Review of a minibinder against a Corallococcus beta-barrel assembly-enhancing protease

The target is a beta-barrel assembly-enhancing protease from Corallococcus, possibly a single domain of it, with this sequence: MVKESYRAQWERSRAYLETGDLGLALQELRDALTLAPDDAVLWEEIFNLSLLGGLTQNALAAALRLRQLAPENPNFIGLHAMAALLAGKLTEALPLFEEVLQRDPESVEARRQLARALDIAGQRGRVRTLLEEAVAKAPTDTGAPNDLAVHYLEHVPQEGPALAASVLGPVLEAHPQDPTTHFNLALALRLGEPAKARHHAQQVLQGGDKELRAKAQQLLSMIPA

The starting design is a 63-residue minibinder: MTEKEYRKLLAKAYRKFKKKLKNIEEYLDENGYLDPKKVGKYFIRFLMDVKKESGNNPILDKI

The two are predicted to dock like this:
Amino acid sequence: MVKESYRAQWERSRAYLETGDLGLALQELRDALTLAPDDAVLWEEIFNLSLLGGLTQNALAAALRLRQLAPENPNFIGLHAMAALLAGKLTEALPLFEEVLQRDPESVEARRQLARALDIAGQRGRVRTLLEEAVAKAPTDTGAPNDLAVHYLEHVPQEGPALAASVLGPVLEAHPQDPTTHFNLALALRLGEPAKARHHAQQVLQGGDKELRAKAQQLLSMIPA
Amino acid sequence: MTEKEYRKLLAKAYRKFKKKLKNIEEYLDENGYLDPKKVGKYFIRFLMDVKKESGNNPILDKI
Repeated sequence: MVKESYRAQWERSRAYLETGDLGLALQELRDALTLAPDDAVLWEEIFNLSLLGGLTQNALAAALRLRQLAPENPNFIGLHAMAALLAGKLTEALPLFEEVLQRDPESVEARRQLARALDIAGQRGRVRTLLEEAVAKAPTDTGAPNDLAVHYLEHVPQEGPALAASVLGPVLEAHPQDPTTHFNLALALRLGEPAKARHHAQQVLQGGDKELRAKAQQLLSMIPA
Repeated sequence: MTEKEYRKLLAKAYRKFKKKLKNIEEYLDENGYLDPKKVGKYFIRFLMDVKKESGNNPILDKI
């Protein structure tokens, strides 16, 4: 919740953000901090703008400040883990993602974040289990089932396509137009059910962003007739 | 992967992410705040994509 004492700085930062002036937006937030040095809303916004600007050390500093303000808040531990990961501090980030999950054991997102960090680190032994647990908790969301489907396609050679299609069926029922789900189904089905794969890739062309549409067009050109 | 190799991967991922950073509105919630889930999600997605390209992703390379 934005405080009255720094509302002018906050509003100017929003205006700079709309025109893409991230440096000026950050300066307004720093000016607001002189008025409210312990305001978590300001520090969270500085964190986010710092990440967008590629200022990963500044994002890390903001996350550490947030942890000082609320040491047991798992959201701020998660920001610290993310900043460490994106600052190139892989060995610092992994225990922090573990702690987020430990403090919030029902979190689908904590499982997804830890799985991604472990995959980046090359420690894949737990990735499948974490993603399967996340899917069990949220089987029709577009997030965890697609993460798991991609893992199956990349790392489970013979059974992976069938496993990926199986976890994505319920997602498509709940989100019939989701382009990511369509794209991953097209990948999974491309060799065994090429007509269905072409249909899914065509759905991506209608609903996907520019990059995903380009990948779908490439995939369509490679699916057997 | 060593941290040195990881930092090279990060540099590549950041350049790709920054080239796509043209509509700041994609990262905002409906109240005009930056959404930490969207910011982190999109950058980590590019990081994952770059990692796959650096490892010669066998699915896309063989299609």

The site is a broad, mostly helical surface. At one end, the binder's long central loop lies against target Trp10, Leu17 and the stretch from Glu45 to Leu52. In the middle, the binder's first two helices meet target Leu85 to Thr91, Asp119 and Ile120. At the other end, its C-terminal segment reaches target Glu154, Leu219 and Met222. All structures and outcomes here come from a prediction model and its scoring of the interface, with nothing measured in the lab.

The first candidate puts glutamate in place of Leu28, a binder loop residue with no consistent target contact. It ranks lower than the starting design, and the model cannot place it confidently. No lost contact explains this, though a negative charge may be unwelcome near target Leu17, or the leucine may help shape the loop.

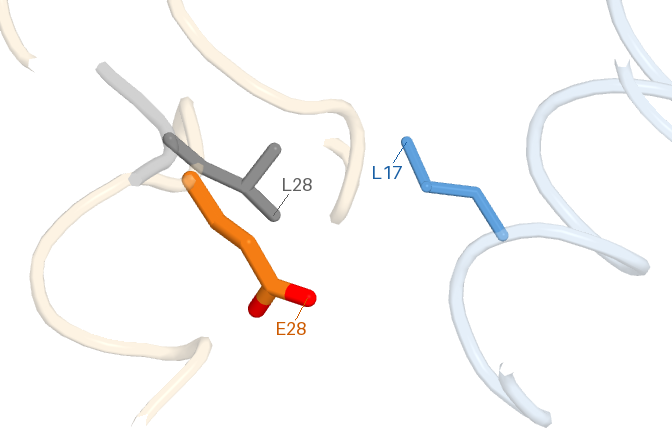
Glutamate in place of Leu28, overlaid on the earlier pose near target Leu17, with the old side chain gray, the new one orange and target residues blue. In every panel, a dashed line is a polar contact in that particular model; a bond that most other predictions lack is treated as absent in the text.

The next candidate has tyrosine in place of Leu34 and threonine in place of Ile63. The loop leucine sits among target Leu17, Glu45, Asn48, Leu49 and Leu52, while the terminal isoleucine rests on target Leu219 and Met222. The pair is inferior by the score, and its placement is uncertain. Both mutations bring a hydroxyl to a hydrophobic contact, and either could be responsible.

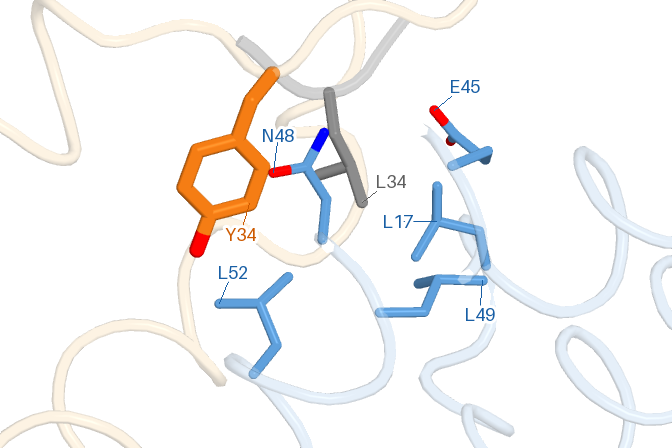
Tyrosine in place of Leu34, overlaid on the earlier pose with target Leu17, Glu45, Asn48, Leu49 and Leu52.

In the binder's first helix, a candidate combines tryptophan in place of Glu3 with histidine in place of Tyr6. The glutamate hydrogen-bonds to target Leu90 and Thr91. The tyrosine bonds to the backbone of target Leu85 and lies against that residue, Gly88, Leu90 and Ile120. This candidate ranks lower and has no reliable docked position. Tryptophan cannot accept hydrogen bonds as a carboxylate does, and histidine has less reach than tyrosine, so either may disturb this patch.

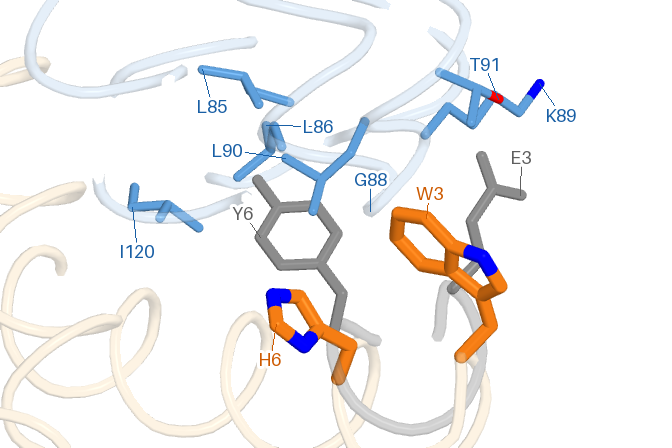
Tryptophan in place of Glu3 and histidine in place of Tyr6, with target Leu85 to Thr91 and Ile120.

Further along that helix comes phenylalanine in place of Leu10, which touches target Leu86. The result is inferior by the score, with no dependable model of the complex. Both side chains are hydrophobic, so the likely difficulty is fitting a larger, rigid ring.

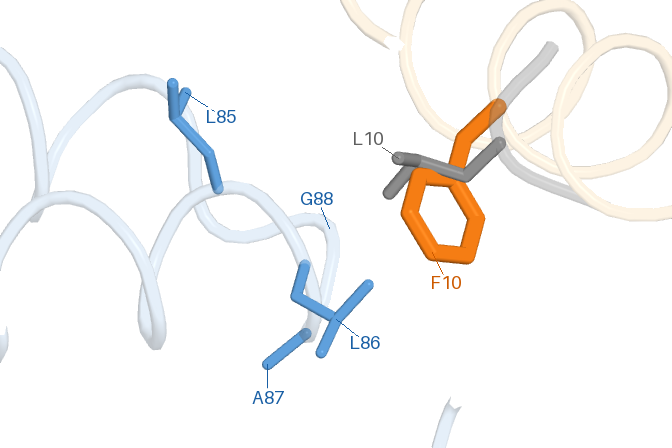
Phenylalanine in place of Leu10, beside target Leu85 to Gly88.

Another candidate has only leucine in place of Ile63, the binder residue against target Leu219 and Met222. It ranks lower, and the model is unsure where it sits. The two residues are isomers, which suggests that isoleucine's branching matters here, though no new contacts are available to confirm it.

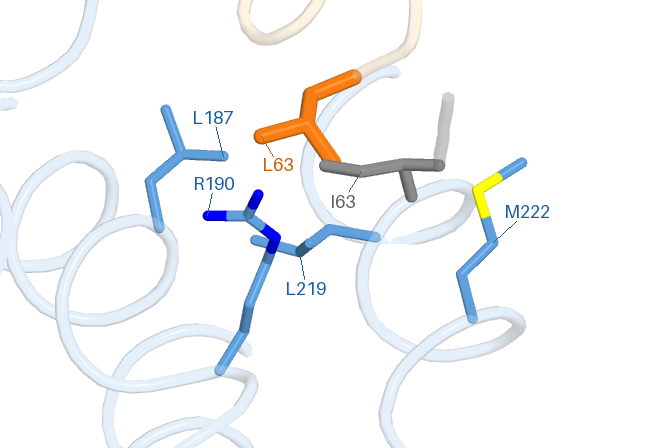
Leucine in place of Ile63, overlaid on the earlier pose with target Leu187, Arg190, Leu219 and Met222.

The binder's second helix next receives tryptophan in place of Gly40, which only grazes target Met82. The candidate ranks about level with the starting design and is not kept. The ring lies against target Met82 and Gln113. Elsewhere, binder Leu28 gains contact with target Leu17, while binder Lys16 loses its salt bridge to target Glu211 and binder Tyr14 trades target Gly53 for Thr56. There seems to be room for a large side chain, with gains and losses perhaps cancelling.

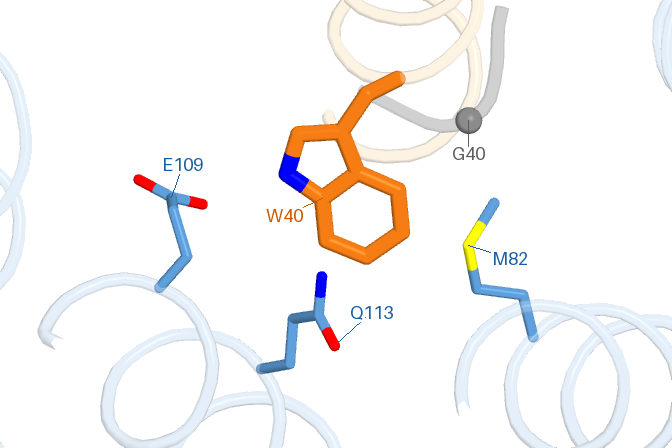
Tryptophan in place of Gly40, with target Met82, Glu109 and Gln113.

In the central loop, a candidate has valine in place of Gly32, which brushes target Arg14. It is inferior by the score and cannot be docked with confidence. Glycine allows backbone angles that valine resists, so the mutation may distort the loop or crowd the target.

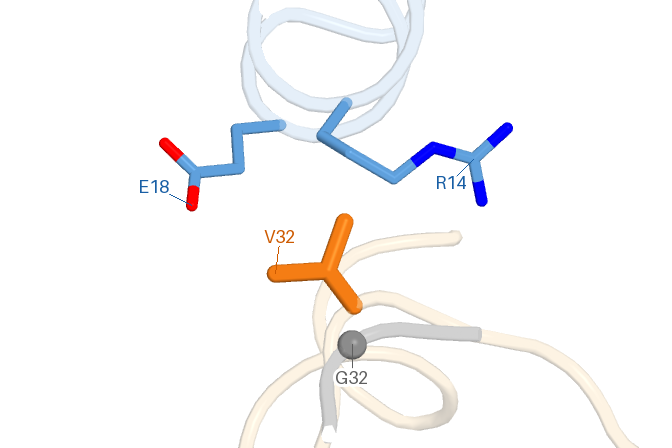
Valine in place of Gly32, near target Arg14 and Glu18.

The following candidate has glutamine in place of Tyr6 and glutamate in place of Tyr33. Tyr6 occupies the patch around target Leu85, and Tyr33, in the loop, touches target Val2 and Trp10. The pair ranks lower, with an uncertain placement. Losing either ring could account for this, as could bringing a negative charge near target Glu44 and Glu45.

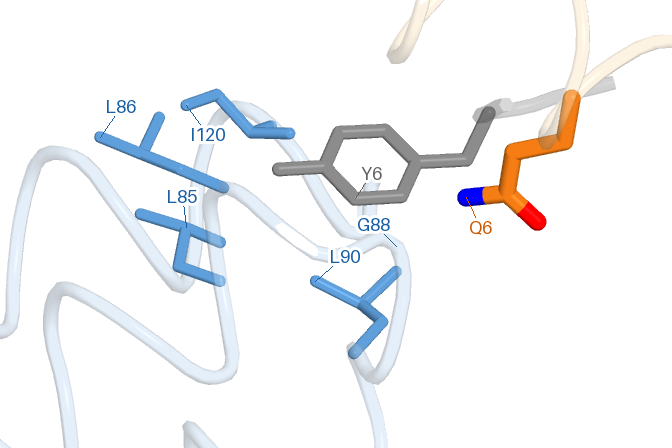
Glutamine in place of Tyr6, overlaid on the earlier pose with target Leu85, Leu86, Gly88, Leu90 and Ile120.

Next come tyrosine in place of Phe17 and arginine in place of Tyr33. The phenylalanine, in the binder's first helix, touches target Leu52, and Tyr33 meets target Val2 and Trp10. This candidate is far superior by the score and becomes the running best, with both mutations carried forward. Arg33 lies along target Trp10 and Val41 and forms a salt bridge with Glu44, while Tyr17 has no consistent target contact. Binder Met1 gains a backbone hydrogen bond to target Ala121, binder Ile24 reaches target Leu22, and binder Tyr14 leaves target Gly53 and Gly54. Arginine plausibly suits a spot where an aromatic ring sits beside acidic residues, but neither mutation is tested alone, so the credit belongs to the pair.

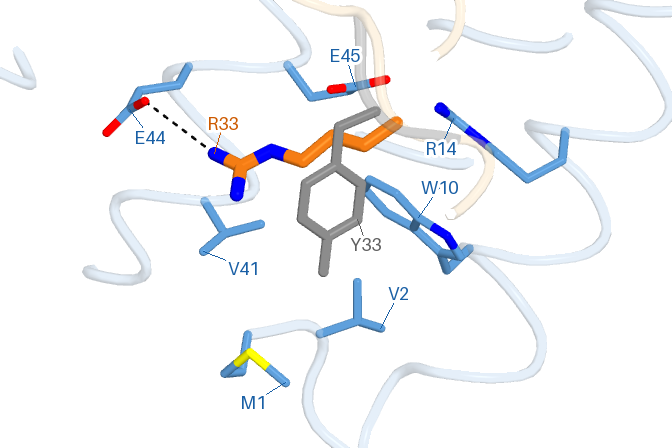
Arginine in place of Tyr33, with target Trp10, Arg14, Val41, Glu44 and Glu45 among the residues drawn.

On this new running best, a candidate puts phenylalanine in place of both Glu3 and Leu34. Here Glu3 touches target Lys89 and hydrogen-bonds to Thr91. Leu34 makes a backbone hydrogen bond to target Glu45 and nestles among that residue, Asn48, Leu49 and Leu52. The candidate ranks far lower. Phe3 touches target Leu90 and Thr91 without hydrogen bonding, and binder Met1 loses its bond to target Ala121. Phe34 keeps the leucine's contacts and adds target Leu17. The lost polar bonds are the more visible cost, though a strained fit at position 34 may contribute.

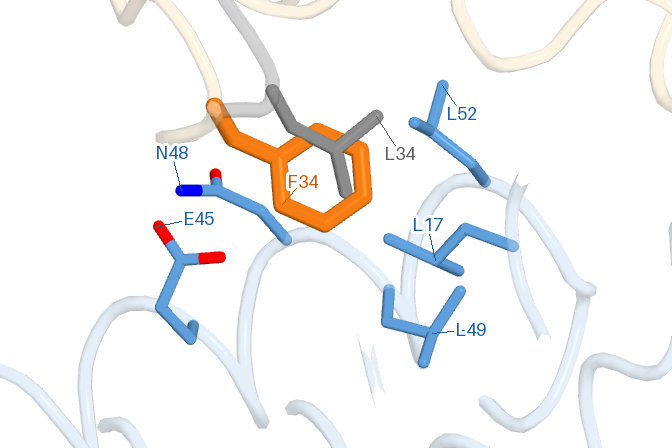
Phenylalanine in place of Leu34, with target Leu17, Glu45, Asn48, Leu49 and Leu52.

Another loop candidate has methionine in place of Glu25, which has no regular partner on the target. It is about even by the score, so the running best stands. The methionine reaches target Leu17 and Glu18, but this contact may be too peripheral to matter.

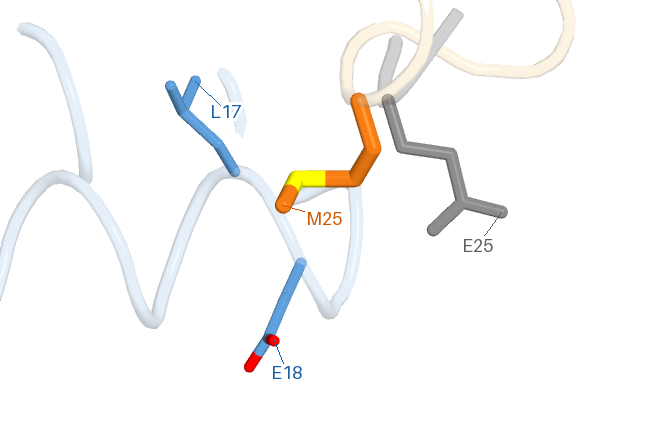
Methionine in place of Glu25, with target Leu17 and Glu18.

The next pairing is leucine in place of Arg7 and glycine in place of Arg45. From the binder's first helix, Arg7 touches target Gly88 and hydrogen-bonds to its backbone. From the second, Arg45 forms salt bridges with target Asp209 and Glu211. The pair is inferior by the score. Leu7 still touches Gly88 but loses the hydrogen bond, and Gly45 makes no lasting contact. Either polar loss could matter, and glycine may also loosen the helix.

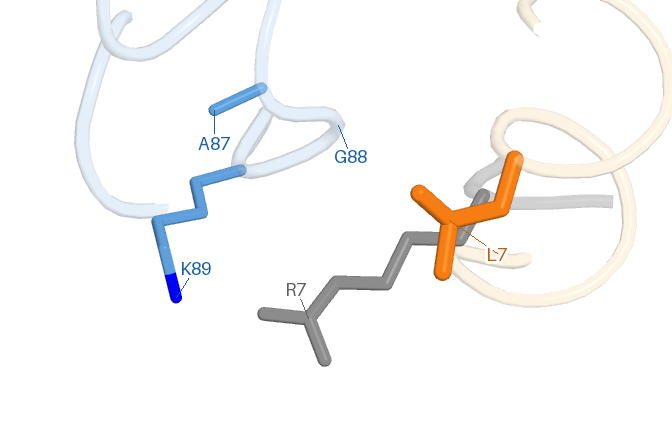
Leucine in place of Arg7, with target Ala87, Gly88 and Lys89.

A further candidate has alanine in place of Leu28 and glutamine in place of Leu34. Leu28 only skims target Arg14 and Leu17, whereas Leu34 is closely fitted against target Glu45, Asn48, Leu49 and Leu52. It ranks far lower, and the model finds no convincing arrangement. A polar amide among the target's leucines is a plausible cause, but Leu28 has already proved sensitive to mutation and may share the blame.

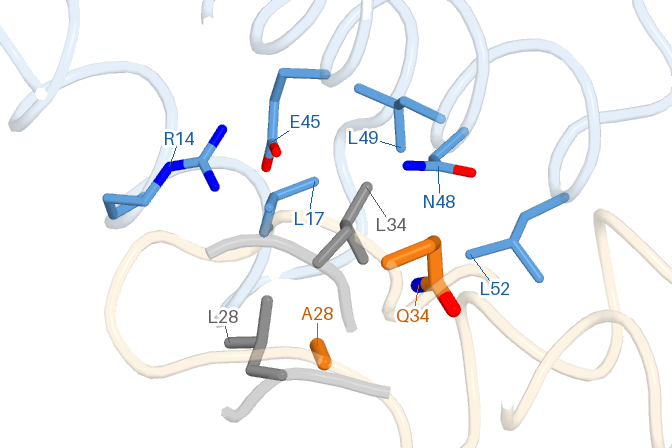
Alanine in place of Leu28 and glutamine in place of Leu34, overlaid on the earlier pose with target Arg14, Leu17, Glu45, Asn48, Leu49 and Leu52.

In the binder's second helix, a candidate has valine in place of Ile44 and isoleucine in place of Met48. Ile44 touches target Arg116, and Met48 has no consistent contact in the running best. The ranking is essentially unchanged, and neither mutation is kept. Val44 still meets Arg116, Ile48 stays clear of the target, and binder Phe43 exchanges target Met82 for Leu52. These conservative changes appear to leave the interface much as it was.

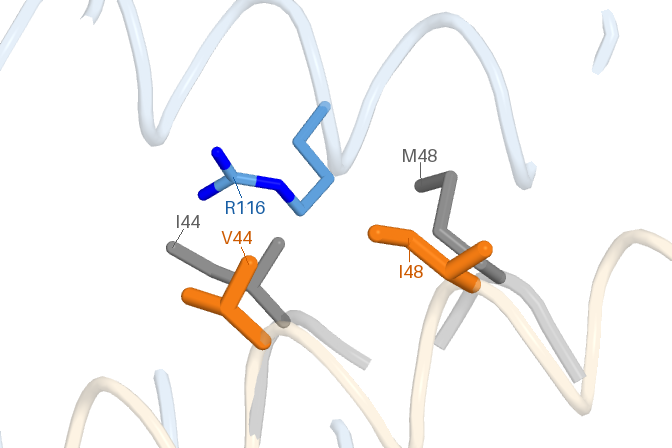
Valine in place of Ile44 and isoleucine in place of Met48, with target Arg116.

The same helix then takes lysine in place of Gly40, which at this stage has no regular contact with the target. The candidate ranks higher and becomes the running best. Lys40 lies against target Gln113, and binder Glu3 regains a hydrogen bond to the backbone of target Leu90. Tryptophan also reached Gln113 without a gain, although on the starting design, so that contact alone is an unlikely explanation. Lysine may steady the helix while offering a flexible, polar side chain that suits these surroundings.

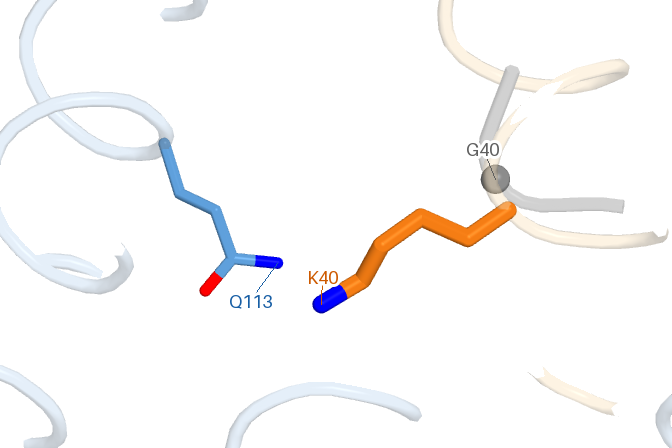
Lysine in place of Gly40, with target Gln113.

Another candidate combines methionine in place of Glu25 with isoleucine in place of Leu60. Glu25 just brushes target Glu18, and Leu60, in the binder's third helix, touches target Glu154 and Leu187. The pair is comparable by the score and is not carried forward. Met25 again reaches target Leu17 and Glu18, Ile60 keeps Leu187 but loses Glu154, and binder Ile24 adds target Leu49 and Leu52. The additional hydrophobic contact seems to bring no net benefit.

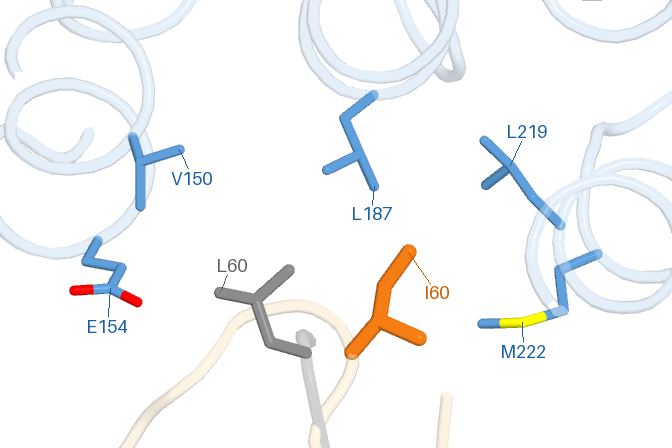
Isoleucine in place of Leu60, with target Val150, Glu154, Leu187, Leu219 and Met222.

The best design overall has tyrosine in place of Phe17, arginine in place of Tyr33 and lysine in place of Gly40. It ranks far higher than the start and has a confidently predicted interface. Its sequence is: MTEKEYRKLLAKAYRKYKKKLKNIEEYLDENGRLDPKKVKKYFIRFLMDVKKESGNNPILDKI

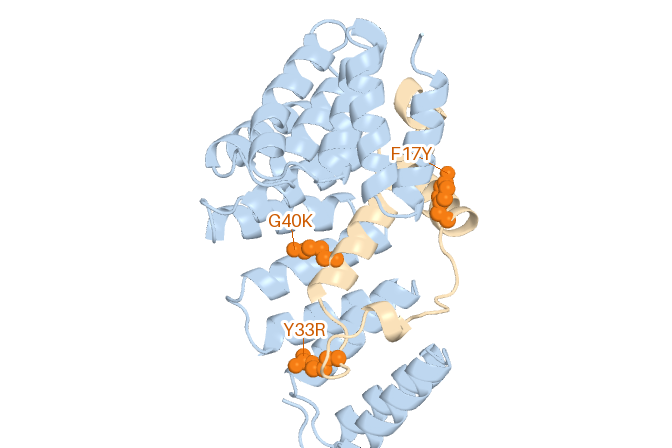
The whole final complex, with the target pale blue, the binder pale orange and the side chains that differ from the start as orange spheres.

The predictions favor a binder that covers the target's hydrophobic patches with well-fitted side chains and secures their edges with polar bonds. In the loop, that means a compact leucine at position 34 against target Leu49 and Leu52, with Gly32 and Leu28 preserved. Arg33 against target Trp10 and Val41 is favored together with Tyr17, although its salt bridge to Glu44 is absent from the final model. In the first helix, Glu3, Tyr6 and Arg7 supply hydrogen bonds to the target between Leu85 and Thr91, and leucine is preferred to phenylalanine at position 10. The second helix sets Val39, Phe43, Phe46 and Leu47 against target leucines, Lys40 beside target Gln113, Arg45 opposite target Glu211, and Lys51 opposite target Asp119 and Glu154. The chain is best ended with Ile63 against target Leu219 and Met222.

The predictions discourage aromatic or polar replacements for Leu34, aromatic replacements for Glu3, smaller residues at position 6 and removal of Arg7 and Arg45, though all of these warnings rest on paired mutations. Binder positions 25, 44, 48 and 60 tolerate the hydrophobic substitutions tried without improving, so extra contact alone should not be expected to strengthen binding.